A minibinder against adenine phosphoribosyltransferase

An arginine on one helix of Pseudothermotoga lettingae adenine phosphoribosyltransferase offered a binder both a positive charge and a long flank to lie against. The structures here were computed, as was every verdict on whether a mutation helped, hurt or left binding alone.

Target: MDLRKFIRDIPDFPFEGIIFRDVTPLLKNPQAFQAAIDKMAETVSDIDFDLIVAPEARGFIFGSALAYKLHKGFIPVRKPGKLPYETTSIEYDLEYGTAKLQIHSDAIDKGEKILLVDDVLATGGTANAIAQLVKKLGGEVAGTCFLVELTYLNPRERLRDYLIRTVISY

Starting minibinder: MKIYAWLIDDDDDDDDIYLFVFQKNGKIYLLFYDPDDPDFEDAMKLFLYYPDTGKSEKKKLDDDFFDQ

Folding the sequences together gives this model.
């Protein structure tokens, strides 16, 4: 199955002359969605890990589905004000501003191995910030897995310290 | 020139960020768009991107940037 066929090109969105790459047809089609998760699972089959960590919002979709398939626990990362209970934070600089991410302080025990999951790997900035958050709790980033990689941006440079597994390349 | 957009940062509170990636004169540019910022000049942030290092250099988005 060619999963790229399920990433829809929407012309003139959000502006004239722009082509938006829309992943929602992949989510809607049950065979495409299952194949995407199966391929992500295959890419990480050689990685030993205990838990999956993924950010909101779309990272929850792929992270939770993958965690279910692999019989792993799932840990959400959210923006400030979204997680009740005790949280640990990281503040980081992105091109478009300073951002803050939070995780429950009890989410990861020291020495636990984490697979970081998200939908799109662009510059690697968000993924790197989440990796630092995992380390702040004493966890180990055993690998990273993404549905889509924007290879043109060479995100592997920013994430050079981590194993990177991707399914669809642009 | 084709310009592709990706939704790269979203949550349940309307804080979506779009990334536009394009080349101009052999250089890679990133344009970040926050549709929820009411000030259009603050909503659009342009960067010259260096894939060899992962570094970005903020650039002024002015009226003639896309003219050549």
């Amino acid at each position: 199955m060619d999963l790229r066929k399920f990433i829809r090109d929407i012309p003139d969105f959000p502006f004239e002359g722009i082509i938006f790459r829309d992943v929602t047809p992949l989510l809607k089609n049950p065979q495409a969605f299952q194949a995407a998760i199966d391929k992500m699972a295959e890419t990480v089959s050689d990685i030993d890990f205990d838990l999956i960590v993924a950010p909101e919002a779309r990272g929850f979709i792929f992270g939770s589905a993958l965690a279910y398939k692999l019989h792993k626990g799932f840990i959400p990362v959210r923006k400030p004000g979204k997680l009740p209970y005790e949280t640990t934070s990281i503040e980081y600089d992105l091109e478009y501003g300073t951002a803050k991410l939070q995780i429950h302080s009890d989410a990861i025990d020291k020495g636990e191995k984490i697979l970081l999951v998200d939908d799109v790997l662009a510059t690697g900035g968000t993924a790197n910030a989440i990796a630092q958050l995992v380390k702040k709790l004493g966890g180990e980033v055993a690998g990273t897995c993404f549905l889509v990689e924007l290879t043109y941006l060479n995100p592997r440079e920013r994430l050079r310290d981590y194993l990177i597994r991707t399914v669809i390349s642009y | 020139m084709k310009i592709y957009a990706w939704l790269i940062d979203d949550d349940d509170d309307d804080d979506d960020i779009y990334l536009f990636v394009f080349q101009k004169n052999g250089k890679i540019y990133l344009l970040f768009y926050d549709p929820d910022d009411p000030d259009f000049e603050d909503a659009m942030k342009l960067f010259l991107y260096y894939p060899d290092t992962g570094k970005s250099e903020k650039k002024k988005l002015d009226d003639d940037f896309f003219d050549q």

That arginine was R58. The binder's first strand paired with the target's backbone at I19 and R21, set W6 among target V120, V148, L150 and Y170, and ran into an acidic stretch facing target R58, K79 and K82.

I3L + D13P ranked lower than the starting design. Binder L3 kept the first strand's contacts with target I18 and I19, but the loop proline gave up a salt bridge to target K82, and binder D9 lost target Y96. Those polar losses may have been the cost.

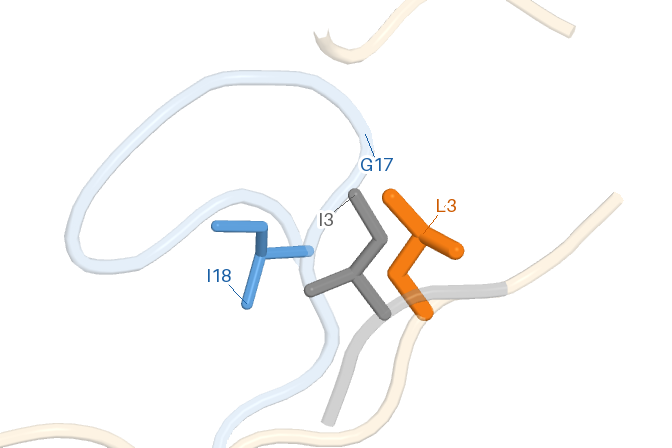
I3L near target G17 and I18, with the old side chain gray, the new orange and target residues blue. Only one of the repeated predictions is pictured each time, with dashes for its possible hydrogen bonds; only those that persist from model to model count as bonds in the text.

D12E + F20L + M44K + G54T scored above the starting design and was carried forward. Binder E12 kept the salt bridges to target R78 and K82 without crowding the like-charged target E56. On the fifth strand, T54 added packing against target E157 and R158, while binder L20 and K44 both still met target F15. Less repulsion and more packing were plausible contributors.

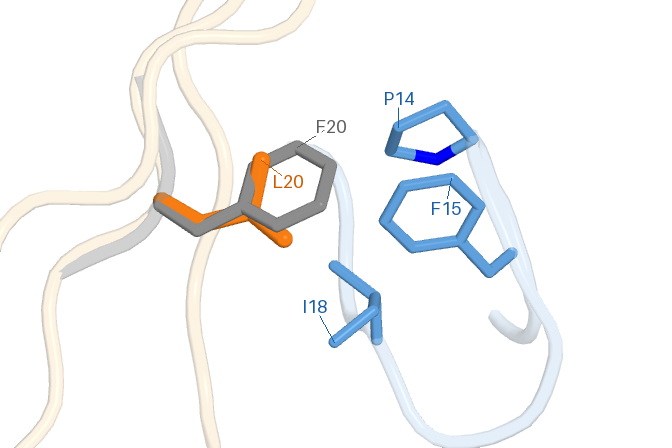
F20L beside target P14, F15 and I18.

With D10E + L20V the modelled interface improved, giving a new best design so far. The longer binder E10 kept its salt bridge to target R58 and traded backbone bonds with target A57 for one to K79. Binder V20 still covered target P14, F15 and I18. Neighboring acids exchanged salt bridges, so the source of the gain was unclear.

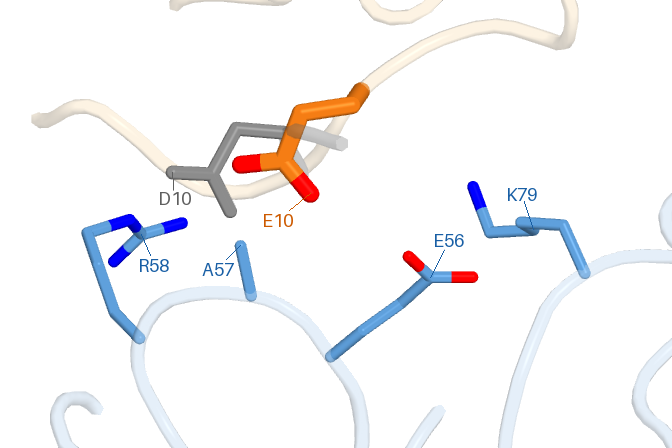
D10E with target E56, A57, R58 and K79.

A5L + D9K + F47L + D52E ranked far lower, and no reliable complex emerged. Binder A5 had sat against target F20 in the paired strand, where leucine might crowd, and D9K put a positive charge where an acid had engaged target K79. Either could have disrupted docking.

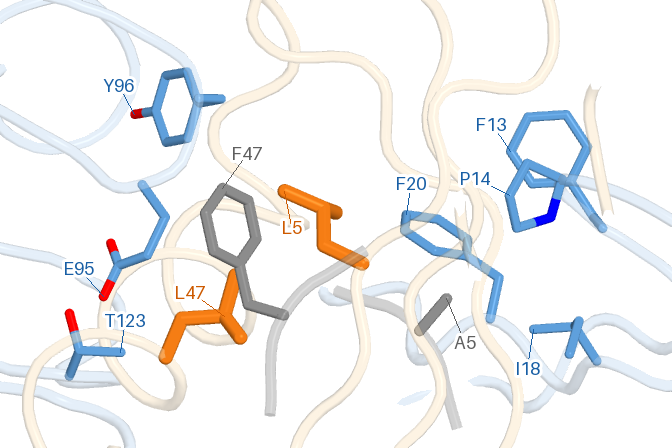
A5L and F47L overlaid on the earlier pose, with target F13, F20, E95 and Y96.

L7Y + E10D + L19M + L30K also scored far below the best design so far, with no dependable placement. Binder L7 had rested on target F20 and R58, and binder L30 on target L153. Extra bulk or charge at these greasy contacts seemed likelier trouble than restoring the original aspartate.

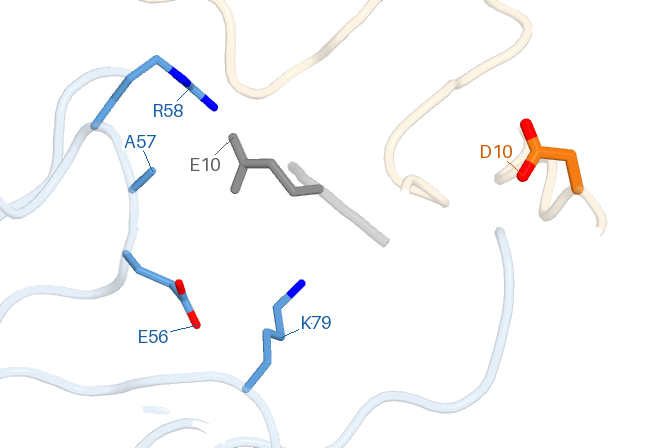
E10D superimposed on the earlier pose, near target A57, R58 and K79.

Y4N + D9T + D14P + F32N was predicted to diminish binding greatly. The pose shifted: binder N4 no longer reached target R21, T9 lost target K79 and Y96, and binder P14 lost target K82. N32 replaced ring packing on target E95 and Y96 with a hydrogen bond, apparently poor compensation.

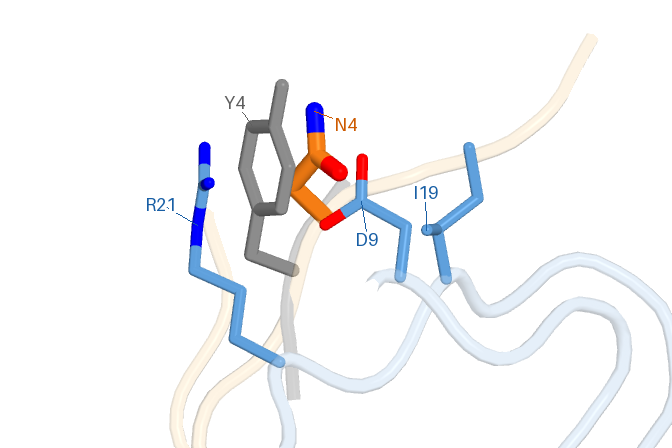
Y4N beside target D9, I19 and R21.

D52G + S56F ranked about level and was not kept. In a binder loop, G52 bonded to target L153 through the backbone, while F56 traded a hydrogen bond to target E95 for packing on T123. Nearby hydrogen bonds disappeared, so gains and losses may have cancelled.

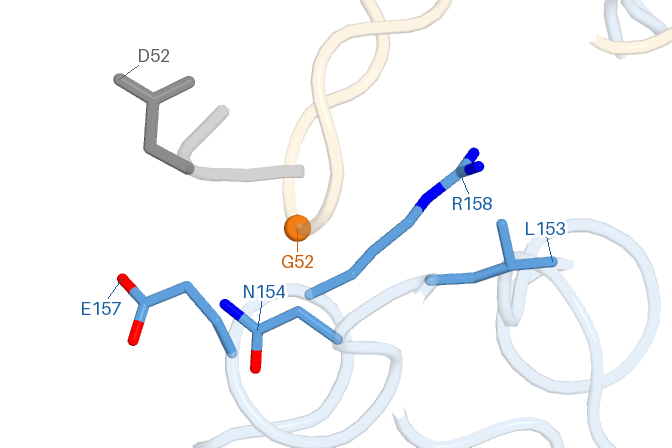
D52G near target L153 and N154, with the old binder overlaid on the new pose.

I3V + A5G + L19D + D52L was far less likely to bind, by the model, which found no convincing pose. Glycine could have loosened the binder's pairing strand, and aspartate put charge where binder L19 had grazed the nonpolar target A122, L150 and L153.

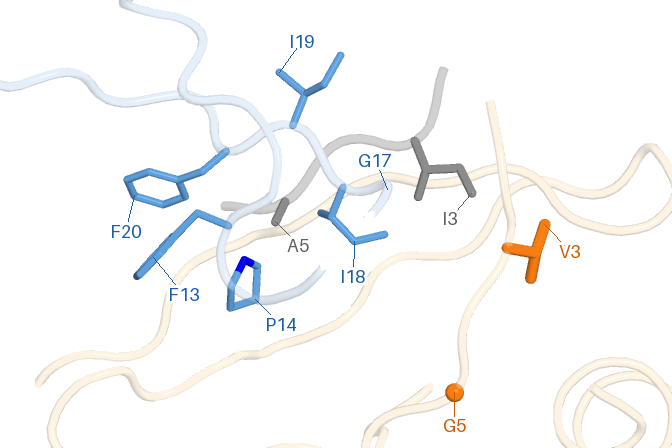
A5G and I3V laid onto the earlier pose, with target I18, I19 and F20.

Y4F + E10M scored below the best design so far. Binder F4 packed on target I19 and R21 as tyrosine had. M10 touched target R58 but lost the salt bridge and the backbone bond to target K79, making it the likelier cause, even though neighboring acids gained salt bridges.

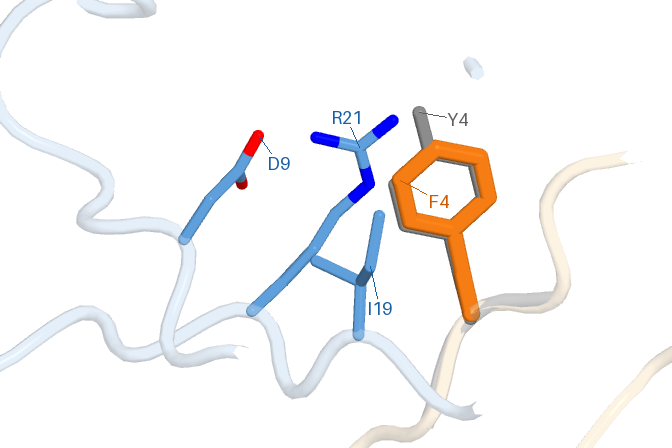
Y4F with target D9, I19 and R21.

F32Y + D34N was predicted to boost binding and became the best design so far. On the binder's third strand, Y32 preserved the ring packing on target E95 and Y96 and added a hydrogen bond to E95. Binder I8 also gained a backbone bond to target R58. Since binder position 34 made no lasting contact either way, the new hydroxyl was the more obvious explanation, though it was not tested alone.

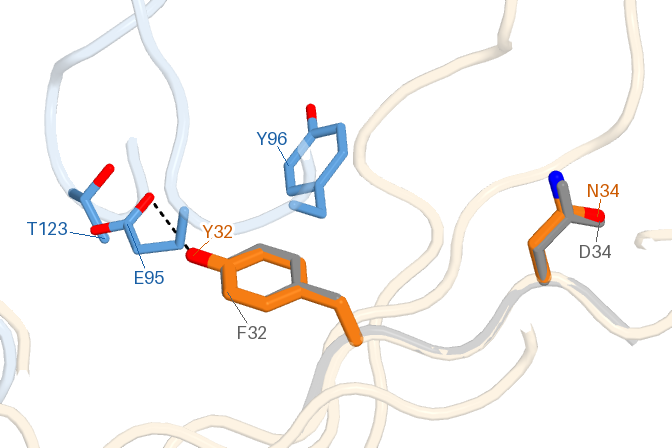
F32Y and D34N, with target E95, Y96 and T123.

With W6E + Y32I the modelled interface deteriorated sharply. Binder E6 formed a salt bridge to target R21 but abandoned the tryptophan's hydrophobic patch, and I32 lost target E95. An exposed ion pair probably could not replace so much buried surface.

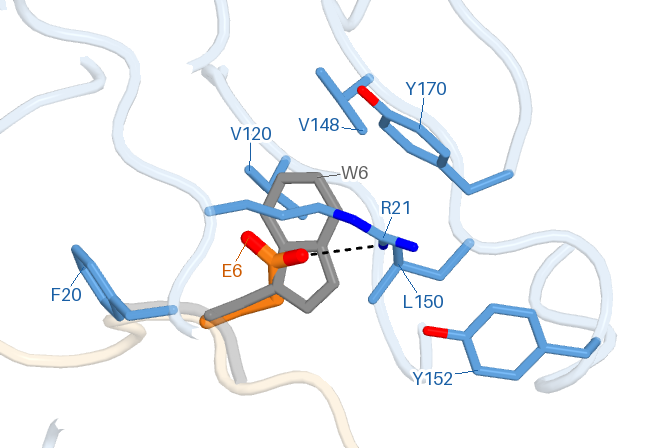
W6E among target R21, V120, V148, L150 and Y170.

Q23E + I28L left the ranking essentially unchanged and was set aside. Binder position 23 stayed clear of the target, and L28 only brushed target Y152 and L153, as isoleucine had.

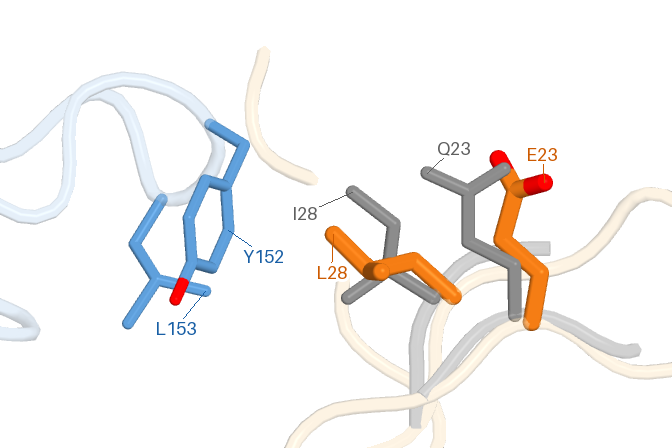
I28L and Q23E, with target Y152 and L153.

E10L + Y18F + V20A + V21P ranked lower. Binder L10 could not form the salt bridge to target R58, and A20 was apparently too short to reach target P14 and F15. Binder F18 and P21 kept their contacts, although proline may have strained the second strand.

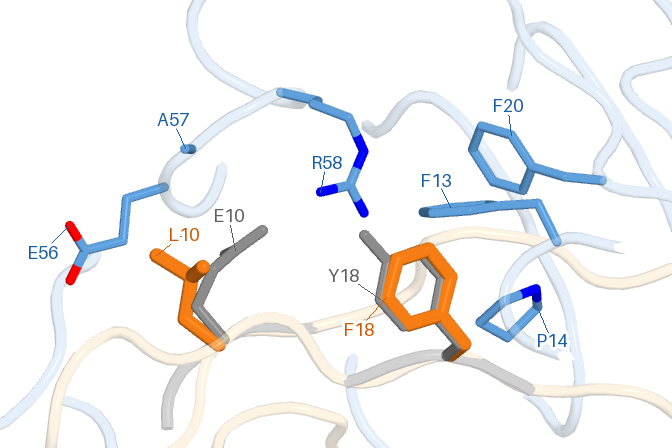
E10L and Y18F, with target F13, F20, A57 and R58.

L7D + I17V scored far below the best design so far. The contacts explained this poorly: binder D7 kept leucine's partners and added a salt bridge to target R58, and V17 still touched target Y96, although binder I8 lost its hold on both. Burying a carboxylate against target F20 may have been costly.

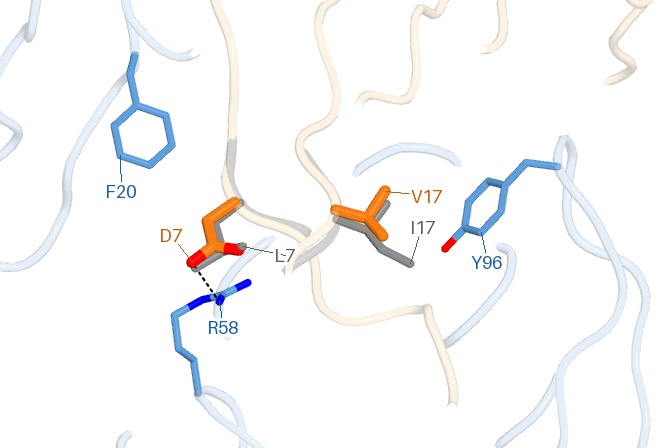
L7D and I17V, with target F20, R58 and Y96.

W6D + D9Q was predicted to weaken binding severely. Binder D6 scarcely reached the surface tryptophan had covered, and Q9 lost target K79 and Y96. The variant thus gave up hydrophobic and electrostatic anchors together.

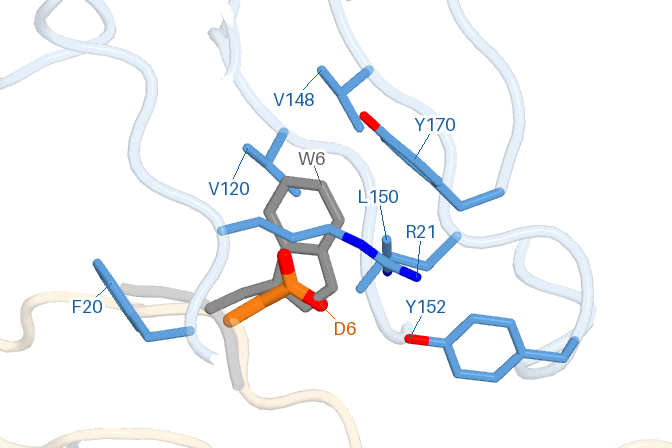
W6D among target R21, V120, V148, L150 and Y170.

Q23E + D52K scored about the same and was not adopted. Binder E23 stayed away from the interface, and K52 only skimmed target N154 and E157, which probably explained why reversing its charge mattered so little.

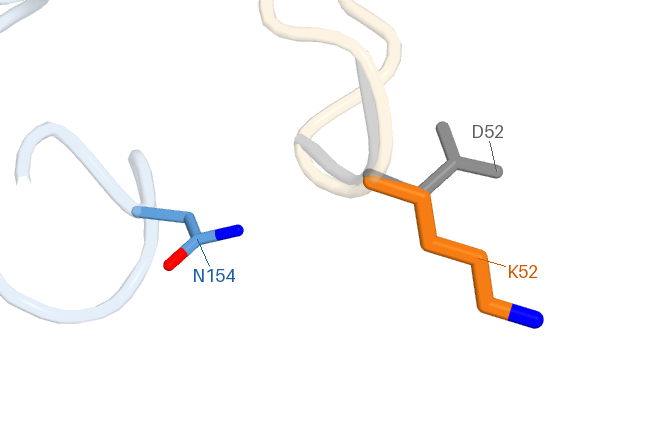
D52K near target N154.

A5L + W6D ranked far lower. Binder L5 packed on target F13 and F20 but lost the backbone pairing with target I19 and R21. Binder D6 left the hydrophobic patch for a salt bridge to target R58, close to the like-charged target D119. The first strand appeared to have slipped out of place.

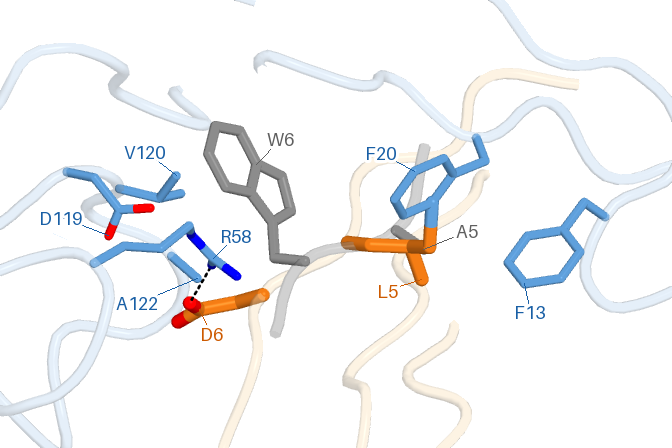
W6D and A5L near target F13, F20, R58 and D119, with the old binder overlaid on the new pose.

The overall best was the variant that introduced F32Y + D34N. It carried D10E + D12E + F20V + F32Y + D34N + M44K + G54T and ranked far above the start, with a confidently predicted interface.

Final design: MKIYAWLIDEDEDDDDIYLVVFQKNGKIYLLYYNPDDPDFEDAKKLFLYYPDTTKSEKKKLDDDFFDQ

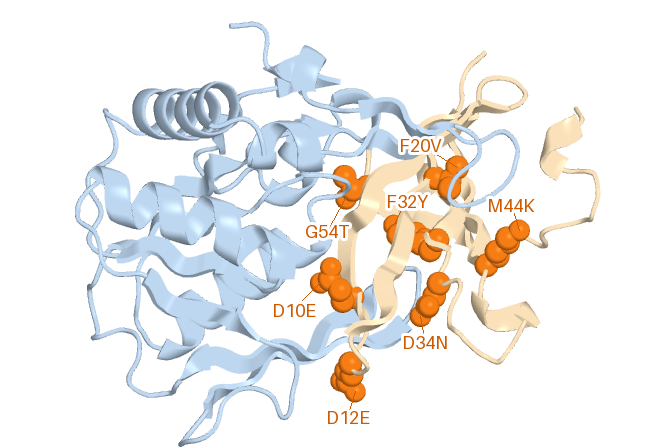
The final complex, with the target pale blue, the binder pale orange and side chains changed from the start as orange spheres.

The predictions favored a first strand paired with target I19 and R21, with alanine at binder position 5, tryptophan at 6 covering target V120, V148, L150 and Y170, and leucine at 7 against target F20. They favored acids just beyond: aspartate at binder position 9 for target K79 and Y96, and glutamate at 10 for target R58. At binder position 20, valine sufficed for target P14 and F15, while tyrosine at 32 offered target E95 and Y96 both a ring and a hydroxyl. Binder positions 23, 28 and 52 looked tolerant.

Although mutations always came in groups, the predictions argued against acids at binder positions 6 and 7, even when they made salt bridges, against removing the negative charge at 9 or 10, and against resizing the alanine at 5.